# Nanobody design against a Moraxella nonliquefaciens PIN domain-containing protein

The target was a PIN domain-containing protein from Moraxella nonliquefaciens.

Target sequence: MYLLDTHIVIWLAQEPQKLNERLKALPLNKSIKVYFSTVNLWEVTIKKALGKADFDIDVKLLYQHLIENWYVQLPVLSRHCLLVQNLPLYHKDPFDKLIIAQTMSENFTLITKDTIISQYPNLKLF

Starting nanobody (numbered sequentially, not by an antibody scheme): DVQLQESGGGLVQAGGSLRLSCAASGSTLSDYRVGWWRQAPGKEREFVARIFSDGETELADSVKGRFTISIDSAENTLALQMNRLKPEDTAVYYCFAFYGRSYWGQGTQVTVSS

Here is the predicted structure of the unmutated complex.
């Protein structure tokens, strides 16, 4: 079971050539579920409103692209939010913290390009 | 190649119900990832419902609690039960199947009058 970080979600929709083929083939296997988080959509909405260049994307179309390509939605649950308080004291943005907490809570493997995240103990990385 | 044919559309008053059916030929639906999408005039096609191989279902927020998706393996059909219909449900409904590429039916019109 895999969870995507927000930059991976954006690249899947806008710049799939930046992603390796092994990642893009994962959802084609019926025994594998590749999740995106509702936090990914919320992060895009907020950063687009702030004028961030990499986030100028229609969030509704992003959501529908993910569903059409058989990615699975992971909602934010209370156990995800509660786990955030147990994370190491790194000064990372709240979206990254919550996505990391969701990954650990569900025992998923995180798909990300952020190498700093490898410092988290017990976090599985793709 | 799978061929998909929708049926069961029509005109219904708000609060009413319809059941859409999608018959598949040329292949077995259980080998495909299947669902329903819809398109209102002048709008983009939007997701309605899908069913996973383990029987788990996912529905769009706008139809949760009102629509139910099911598959009949014996009849090789996909169904969409639509209850408490609203005028905003008015659209052409498409049966969708995915296996390496997308397969779409021709669509069936659903019109919900107020």
């Amino acid at each position: 079971m895999y969870l995507l970080d927000t930059h991976i979600v954006i690249w899947l929709a806008q710049e799939p050539q930046k992603l390796n083929e092994r990642l893009k083939a994962l959802p084609l296997n019926k025994s594998i579920k590749v999740y995106f988080s509702t936090v990914n959509l919320w992060e895009v909405t907020i950063k687009k409103a702030l004028g961030k260049a990499d986030f100028d994307i229609d969030v509704k179309l992003l959501y529908q692209h993910l569903i059409e390509n058989w990615y699975v939605q992971l909602p934010v649950l209370s156990r995800h939010c509660l786990l955030v308080q147990n994370l190491p004291l790194y000064h990372k943005d709240p979206f990254d913290k919550l996505i990391i907490a969701q990954t650990m809570s569900e025992n998923f493997t995180l798909i990300t390009k952020d190498t700093i995240i490898s410092q988290y103990p017990n976090l599985k990385l793709f | 190649d799978v061929q998909l044919q929708e049926s069961g559309g029509g005109l219904v008053q708000a609060g009413g119900s319809l059941r859409l059916s999608c018959a598949a030929s040329g292949s077995t639906l259980s080998d495909y990832r299947v669902g329903w999408w819809r398109q209102a005039p002048g709008k983009e096609r939007e997701f309605v419902a899908r069913i996973f191989s383990d029987g788990e279902t996912e529905l769009a927020d706008s139809v949760k609690g009102r629509f139910t998706i099911s598959i009949d393996s014996a009849e090789n059909t996909l169904a969409l039960q639509m209850n408490r219909l609203k005028p905003e449900d008015t659209a052409v409904y498409y049966c969708f199947a995915f296996y390496g590429r997308s397969y779409w039916g021709q669509g069936t019109q659903v019109t919900v009058s107020s």

All structures and effects on binding described here were computed rather than measured.

## Around target Trp70

The first step combined R50F and F98P. The binder's Arg50, in CDR2, had hydrogen-bonded to the backbone of target Ile67 and Tyr71 and rested against Ile67 and Trp70. Its Phe98, in CDR3, had lain against target Leu28. In short, binding was predicted to be far worse. No reliable pose emerged. Phenylalanine cannot donate arginine's hydrogen bonds and proline constrains a loop, so either swap could have been responsible.

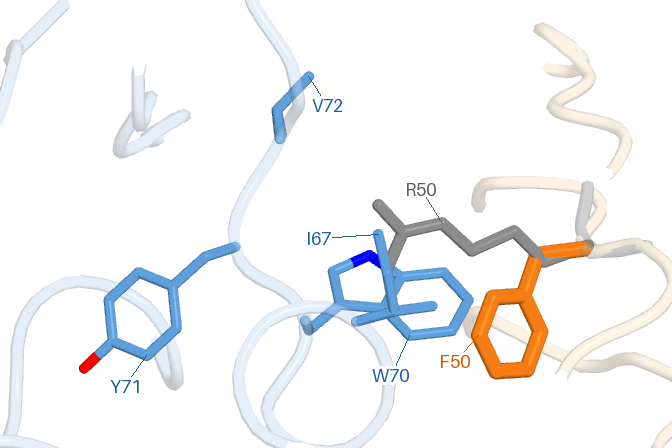
R50F laid onto the earlier pose near target Ile67, Trp70, Tyr71 and Val72, with the old side chain gray, the new one orange and target residues blue. Throughout, dashed lines are the polar contacts of just the one model drawn; the text follows the consensus of the predictions, so the two can differ.

Next came R33N in CDR1. The binder's Arg33 had hydrogen-bonded to the backbone of target Pro27 and leaned on Leu28, Lys30 and Trp70. After this swap, the complex was predicted to form far less readily. The binder could not be placed with confidence. Asparagine may have been a polar group in the wrong place, too short to reproduce those contacts.

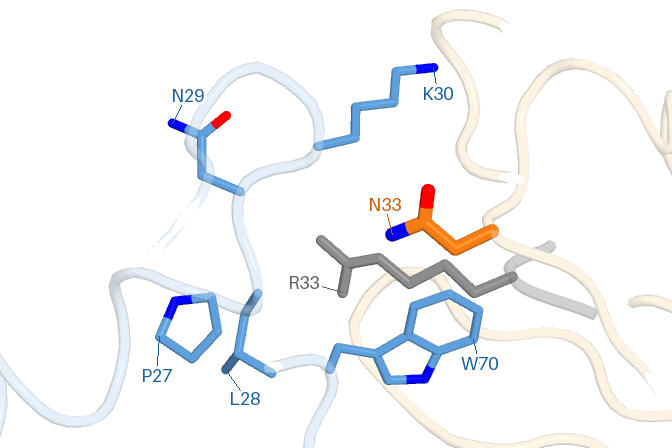
R33N beside target Pro27, Leu28, Asn29, Lys30 and Trp70.

R50L put leucine in place of the binder arginine that reached the backbone of target Ile67 and Tyr71. As a predicted binder, this variant ranked far below the best design so far, still the starting nanobody. It gave no dependable pose, suggesting that a hydrophobic side chain could not stand in for those hydrogen bonds.

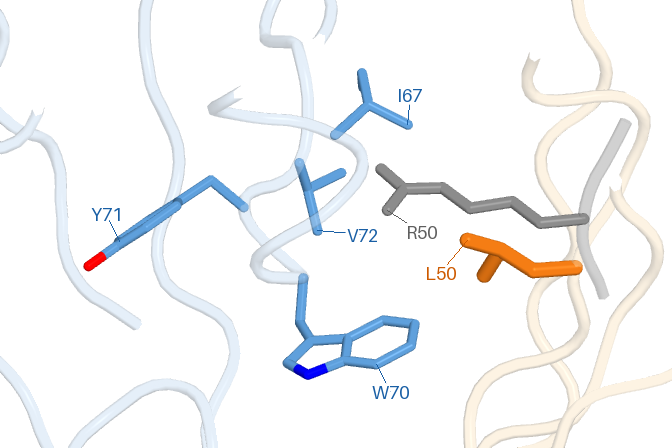
R50L with target Ile67, Trp70, Tyr71 and Val72.

## The CDR2 turn and target Lys33

G55D changed a binder glycine in CDR2 that had no lasting contact with the target. The calculation suggested better binding, and the swap was kept. Asp55 made no steady contact either. Elsewhere, binder Ser102 gained a hydrogen bond to target Glu68, while binder Asp54 lost its salt bridge to target Lys33. The benefit was presumably indirect, perhaps through a change in the turn's shape.

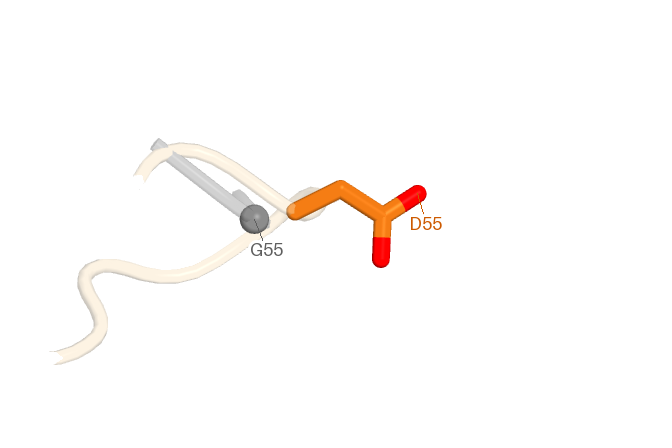
G55D, with no target residue close enough to draw.

The following step paired E56D with R101K. Binder Glu56 had formed a salt bridge with target Lys33, whereas Arg101 in CDR3 had no steady partner. Together the swaps appeared favorable to predicted binding, and both were carried forward. Asp56 kept the salt bridge with a shorter side chain, and Lys101 remained without a steady contact. The contacts did not explain the gain, and neither swap could be credited alone.

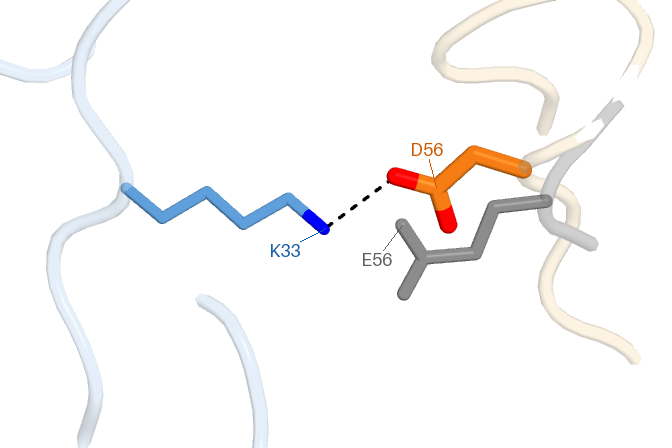
E56D with target Lys33.

## CDR1 and CDR2 beside target Leu28 and Trp70

R33H was tried with S102Q. In the best design so far, binder Arg33 bonded to the backbone of both target Pro27 and Leu28 and lay against Leu28, Lys30 and Trp70. Binder Ser102 hydrogen-bonded to target Glu68. For this variant, predicted binding strength shrank. His33 kept the Pro27 bond and the packing on Lys30 and Trp70, and added a hydrogen bond to Trp70, but let go of Leu28. Gln102 only grazed target Glu68 and Asn69, and binder Trp37 lost contact with target Gln64. Any of these losses could have contributed.

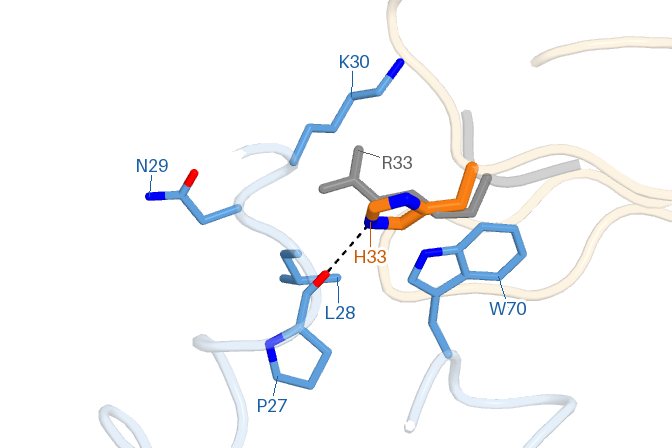
R33H among target Pro27, Leu28, Asn29, Lys30 and Trp70.

R33I replaced the same binder arginine, with its bonds to target Pro27 and Leu28, by isoleucine. The upshot was far worse predicted binding. No trustworthy pose was found. A branched, nonpolar side chain may have fitted poorly beside backbone groups that it could not hydrogen-bond to.

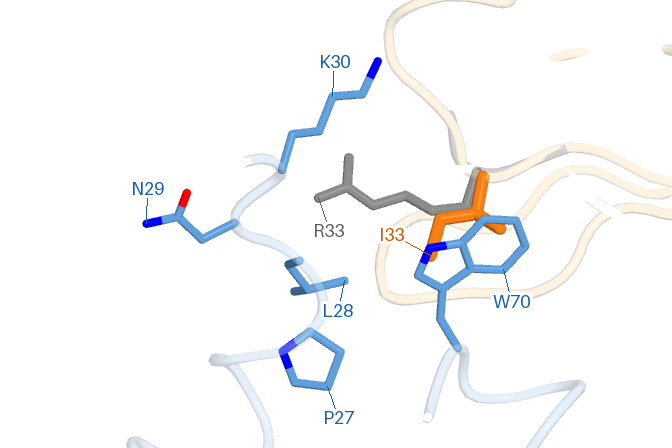
R33I laid onto the earlier pose near target Pro27, Leu28, Asn29, Lys30 and Trp70.

R50Q offered a neutral amide where the binder's arginine had bonded to the backbone of target Ile67 and Tyr71. The modelled complex formed far less readily, and its pose was uncertain. Glutamine can donate hydrogen bonds, so arginine's length, charge or flat guanidinium group probably mattered too.

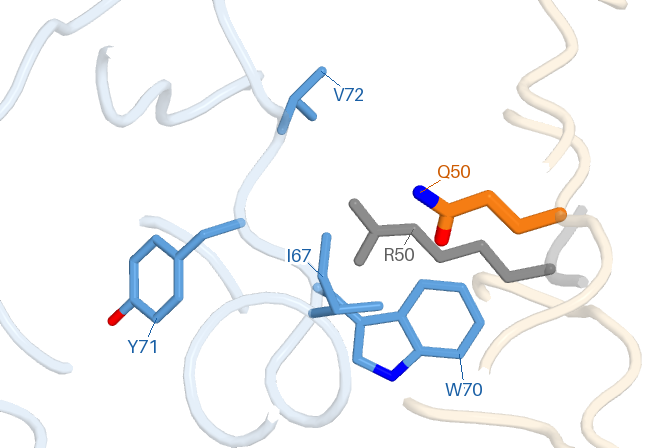
R50Q near target Ile67, Trp70, Tyr71 and Val72.

R33G and D55G came together, removing the binder side chain that spanned target Pro27, Leu28, Lys30 and Trp70, along with an aspartate that had no steady contact. In predicted binding, the variant ranked alongside the best design so far, and it was not adopted. Gly33 only brushed Trp70, and Gly55 had no regular partner. Binder Asp31 gained a salt bridge to target Lys30 and binder Asp54 regained one to target Lys33, while binder Ser30 lost a backbone hydrogen bond to Lys30. The new charge pairs may have compensated. Arg33 was thus dispensable in this combination, perhaps because glycine let the loop adjust as larger replacements did not.

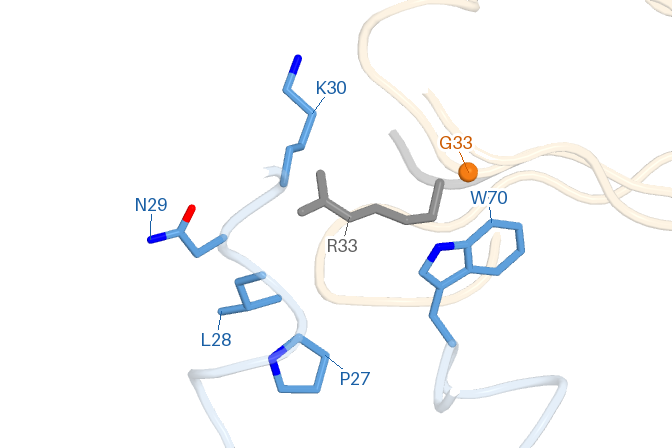
R33G beside target Pro27, Leu28, Asn29, Lys30 and Trp70.

Another step joined R33Y to I51L. Binder Arg33 had bonded to target Pro27 and Leu28, while Ile51 in CDR2 had made only glancing contact with target Trp70. The modelling pointed to far poorer binding and produced no credible pose. A rigid tyrosine ring may have crowded the site, although the effect of Leu51 could not be separated out.

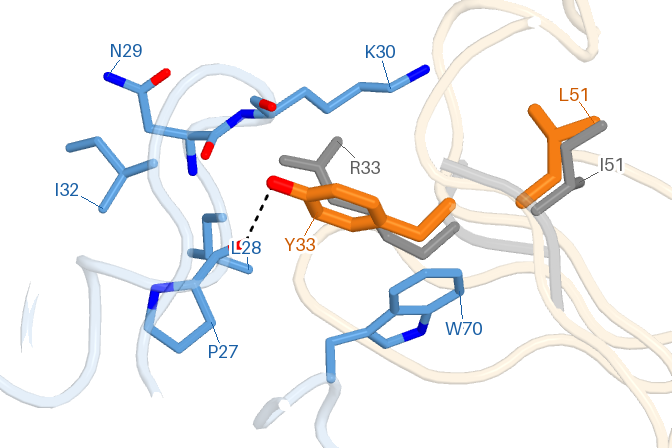
R33Y and I51L with target Pro27, Leu28, Asn29, Lys30, Ile32 and Trp70.

## CDR2 against target Ile67 to Val72

F52Y added a hydroxyl to the binder's Phe52, which had sat against target Lys33, Trp70 and Val72. This swap seemed highly unfavorable to predicted binding. Tyr52 still met Lys33 and Trp70 but no longer Val72. Binder Arg33 also lost its bond to target Leu28, Arg50 its packing on Ile67, and Phe96 its contact with Glu68. The hydroxyl probably fitted badly near the nonpolar valine and shifted the binder.

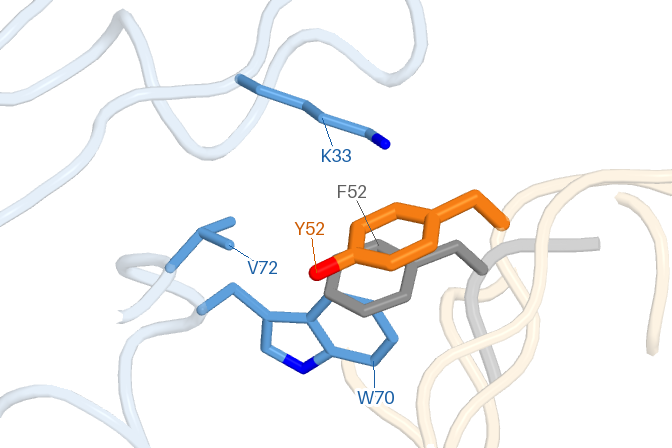
F52Y with target Lys33, Trp70 and Val72.

R50W placed a large aromatic ring where the binder's arginine had lain along target Ile67 and Trp70. Predicted binding strength fell sharply, with no reliable pose. Tryptophan's single ring NH presumably could not reproduce the backbone bonds to both Ile67 and Tyr71.

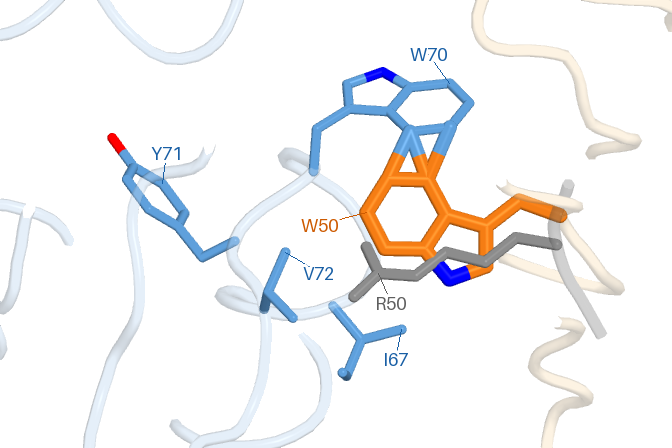
R50W near target Ile67, Trp70, Tyr71 and Val72.

R50T exchanged that arginine, with its two backbone partners on the target, for a small polar residue. Put briefly, binding was expected to be far worse. The pose was again unresolved, and threonine was probably too short to reach either partner.

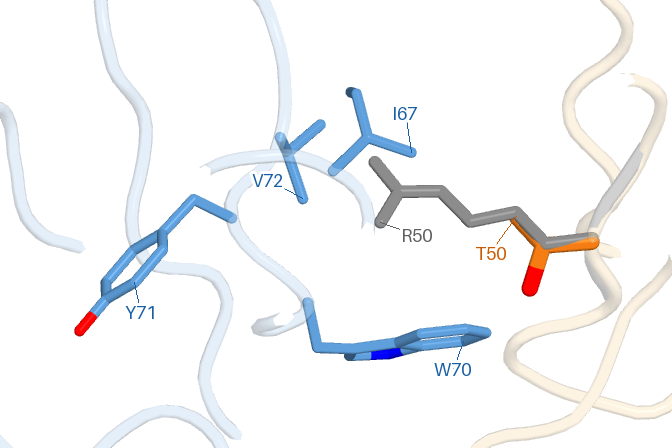
R50T laid onto the earlier pose near target Ile67, Trp70, Tyr71 and Val72.

## Loop positions at the rim

Y99E changed a binder tyrosine in CDR3 that had rested on target Leu28. With this swap, the complex was predicted to form more readily, and Glu99 joined the best design so far. It scarcely touched Leu28 and gained no salt bridge, so the contacts did not account for the improvement. A negative charge might have suited the lysine-bearing target surface nearby.

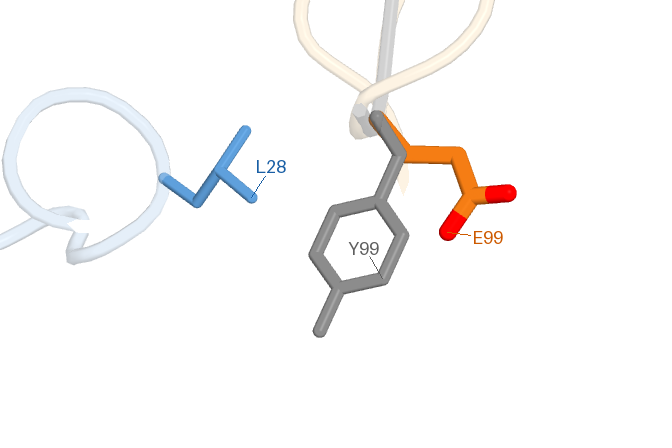
Y99E with target Leu28.

Y32F removed the hydroxyl from a binder tyrosine in CDR1 that only skimmed target Lys30. The variant's predicted binding ranked about level with the best design so far, which stayed unchanged. Phe32 touched Lys30 just as lightly, suggesting that the hydroxyl contributed little.

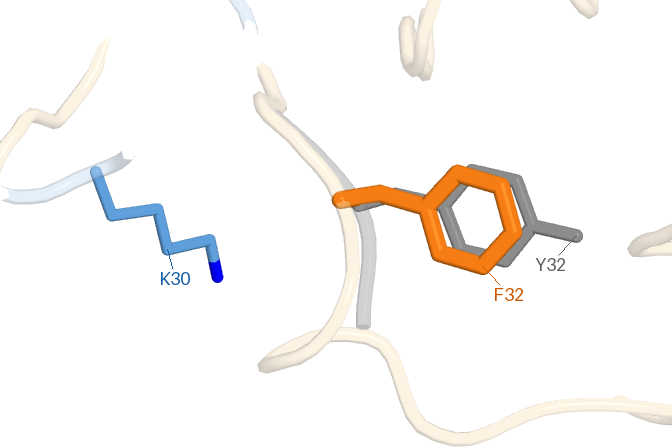
Y32F with target Lys30.

D55G on its own restored the binder's original glycine in place of an aspartate with no steady target contact. The calculation indicated poorer binding, so Asp55 stayed. Gly55 also lacked a partner, although binder Asp54 recovered its salt bridge to target Lys33. That bridge appeared whenever position 55 was glycine, and evidently did not make up for the loss of Asp55, whose benefit remained unexplained by direct contacts.

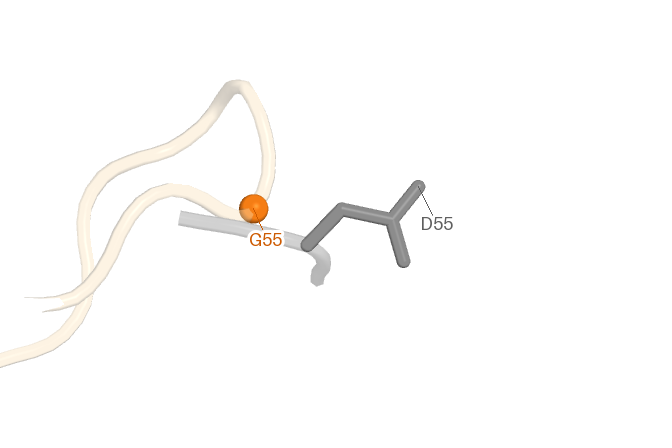
D55G, with no target residue near enough to be shown.

## What the predictions favored at this interface

The best design overall carried G55D, E56D, Y99E and R101K. It was predicted to bind far better than the starting nanobody, with moderate confidence in the modelled interface.

Final sequence: DVQLQESGGGLVQAGGSLRLSCAASGSTLSDYRVGWWRQAPGKEREFVARIFSDDDTELADSVKGRFTISIDSAENTLALQMNRLKPEDTAVYYCFAFEGKSYWGQGTQVTVSS

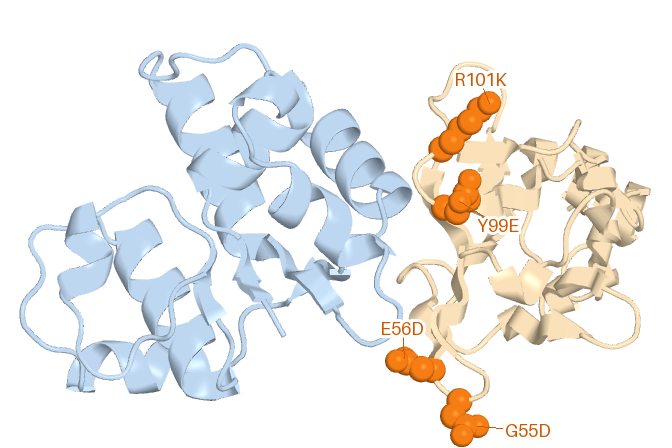
The final complex, with the target pale blue, the binder pale orange and the side chains that differ from the start as orange spheres.

The predictions favored keeping the binder's contacts around target Trp70. Position 50 called for arginine, which reached the backbone of target Ile67 and Tyr71; no aromatic, aliphatic or neutral polar replacement came close. Position 52 preferred phenylalanine to tyrosine against target Trp70 and Val72. At position 33, arginine was the safest choice, bonding to the backbone of target Pro27, Leu28 and Asn29 in the final model, although glycine was tolerated alongside D55G.

Binder Trp37, Phe47, Phe96, Phe98 and Trp104 supplied aromatic packing against target Leu28 and the stretch from Gln64 to Trp70, and Ser102 bonded to target Glu68. None was varied alone, so their individual importance was untested.

The predicted gains came at the rim, from acidic residues at binder positions 55 and 99 and from the pairing of Lys101 with Asp56, which kept the salt bridge to target Lys33. The predictions argued against replacing Arg50, adding a hydroxyl at position 52, returning only position 55 to glycine, or putting asparagine or isoleucine at position 33. Histidine and tyrosine there also fared poorly, though each was tried only with a second swap.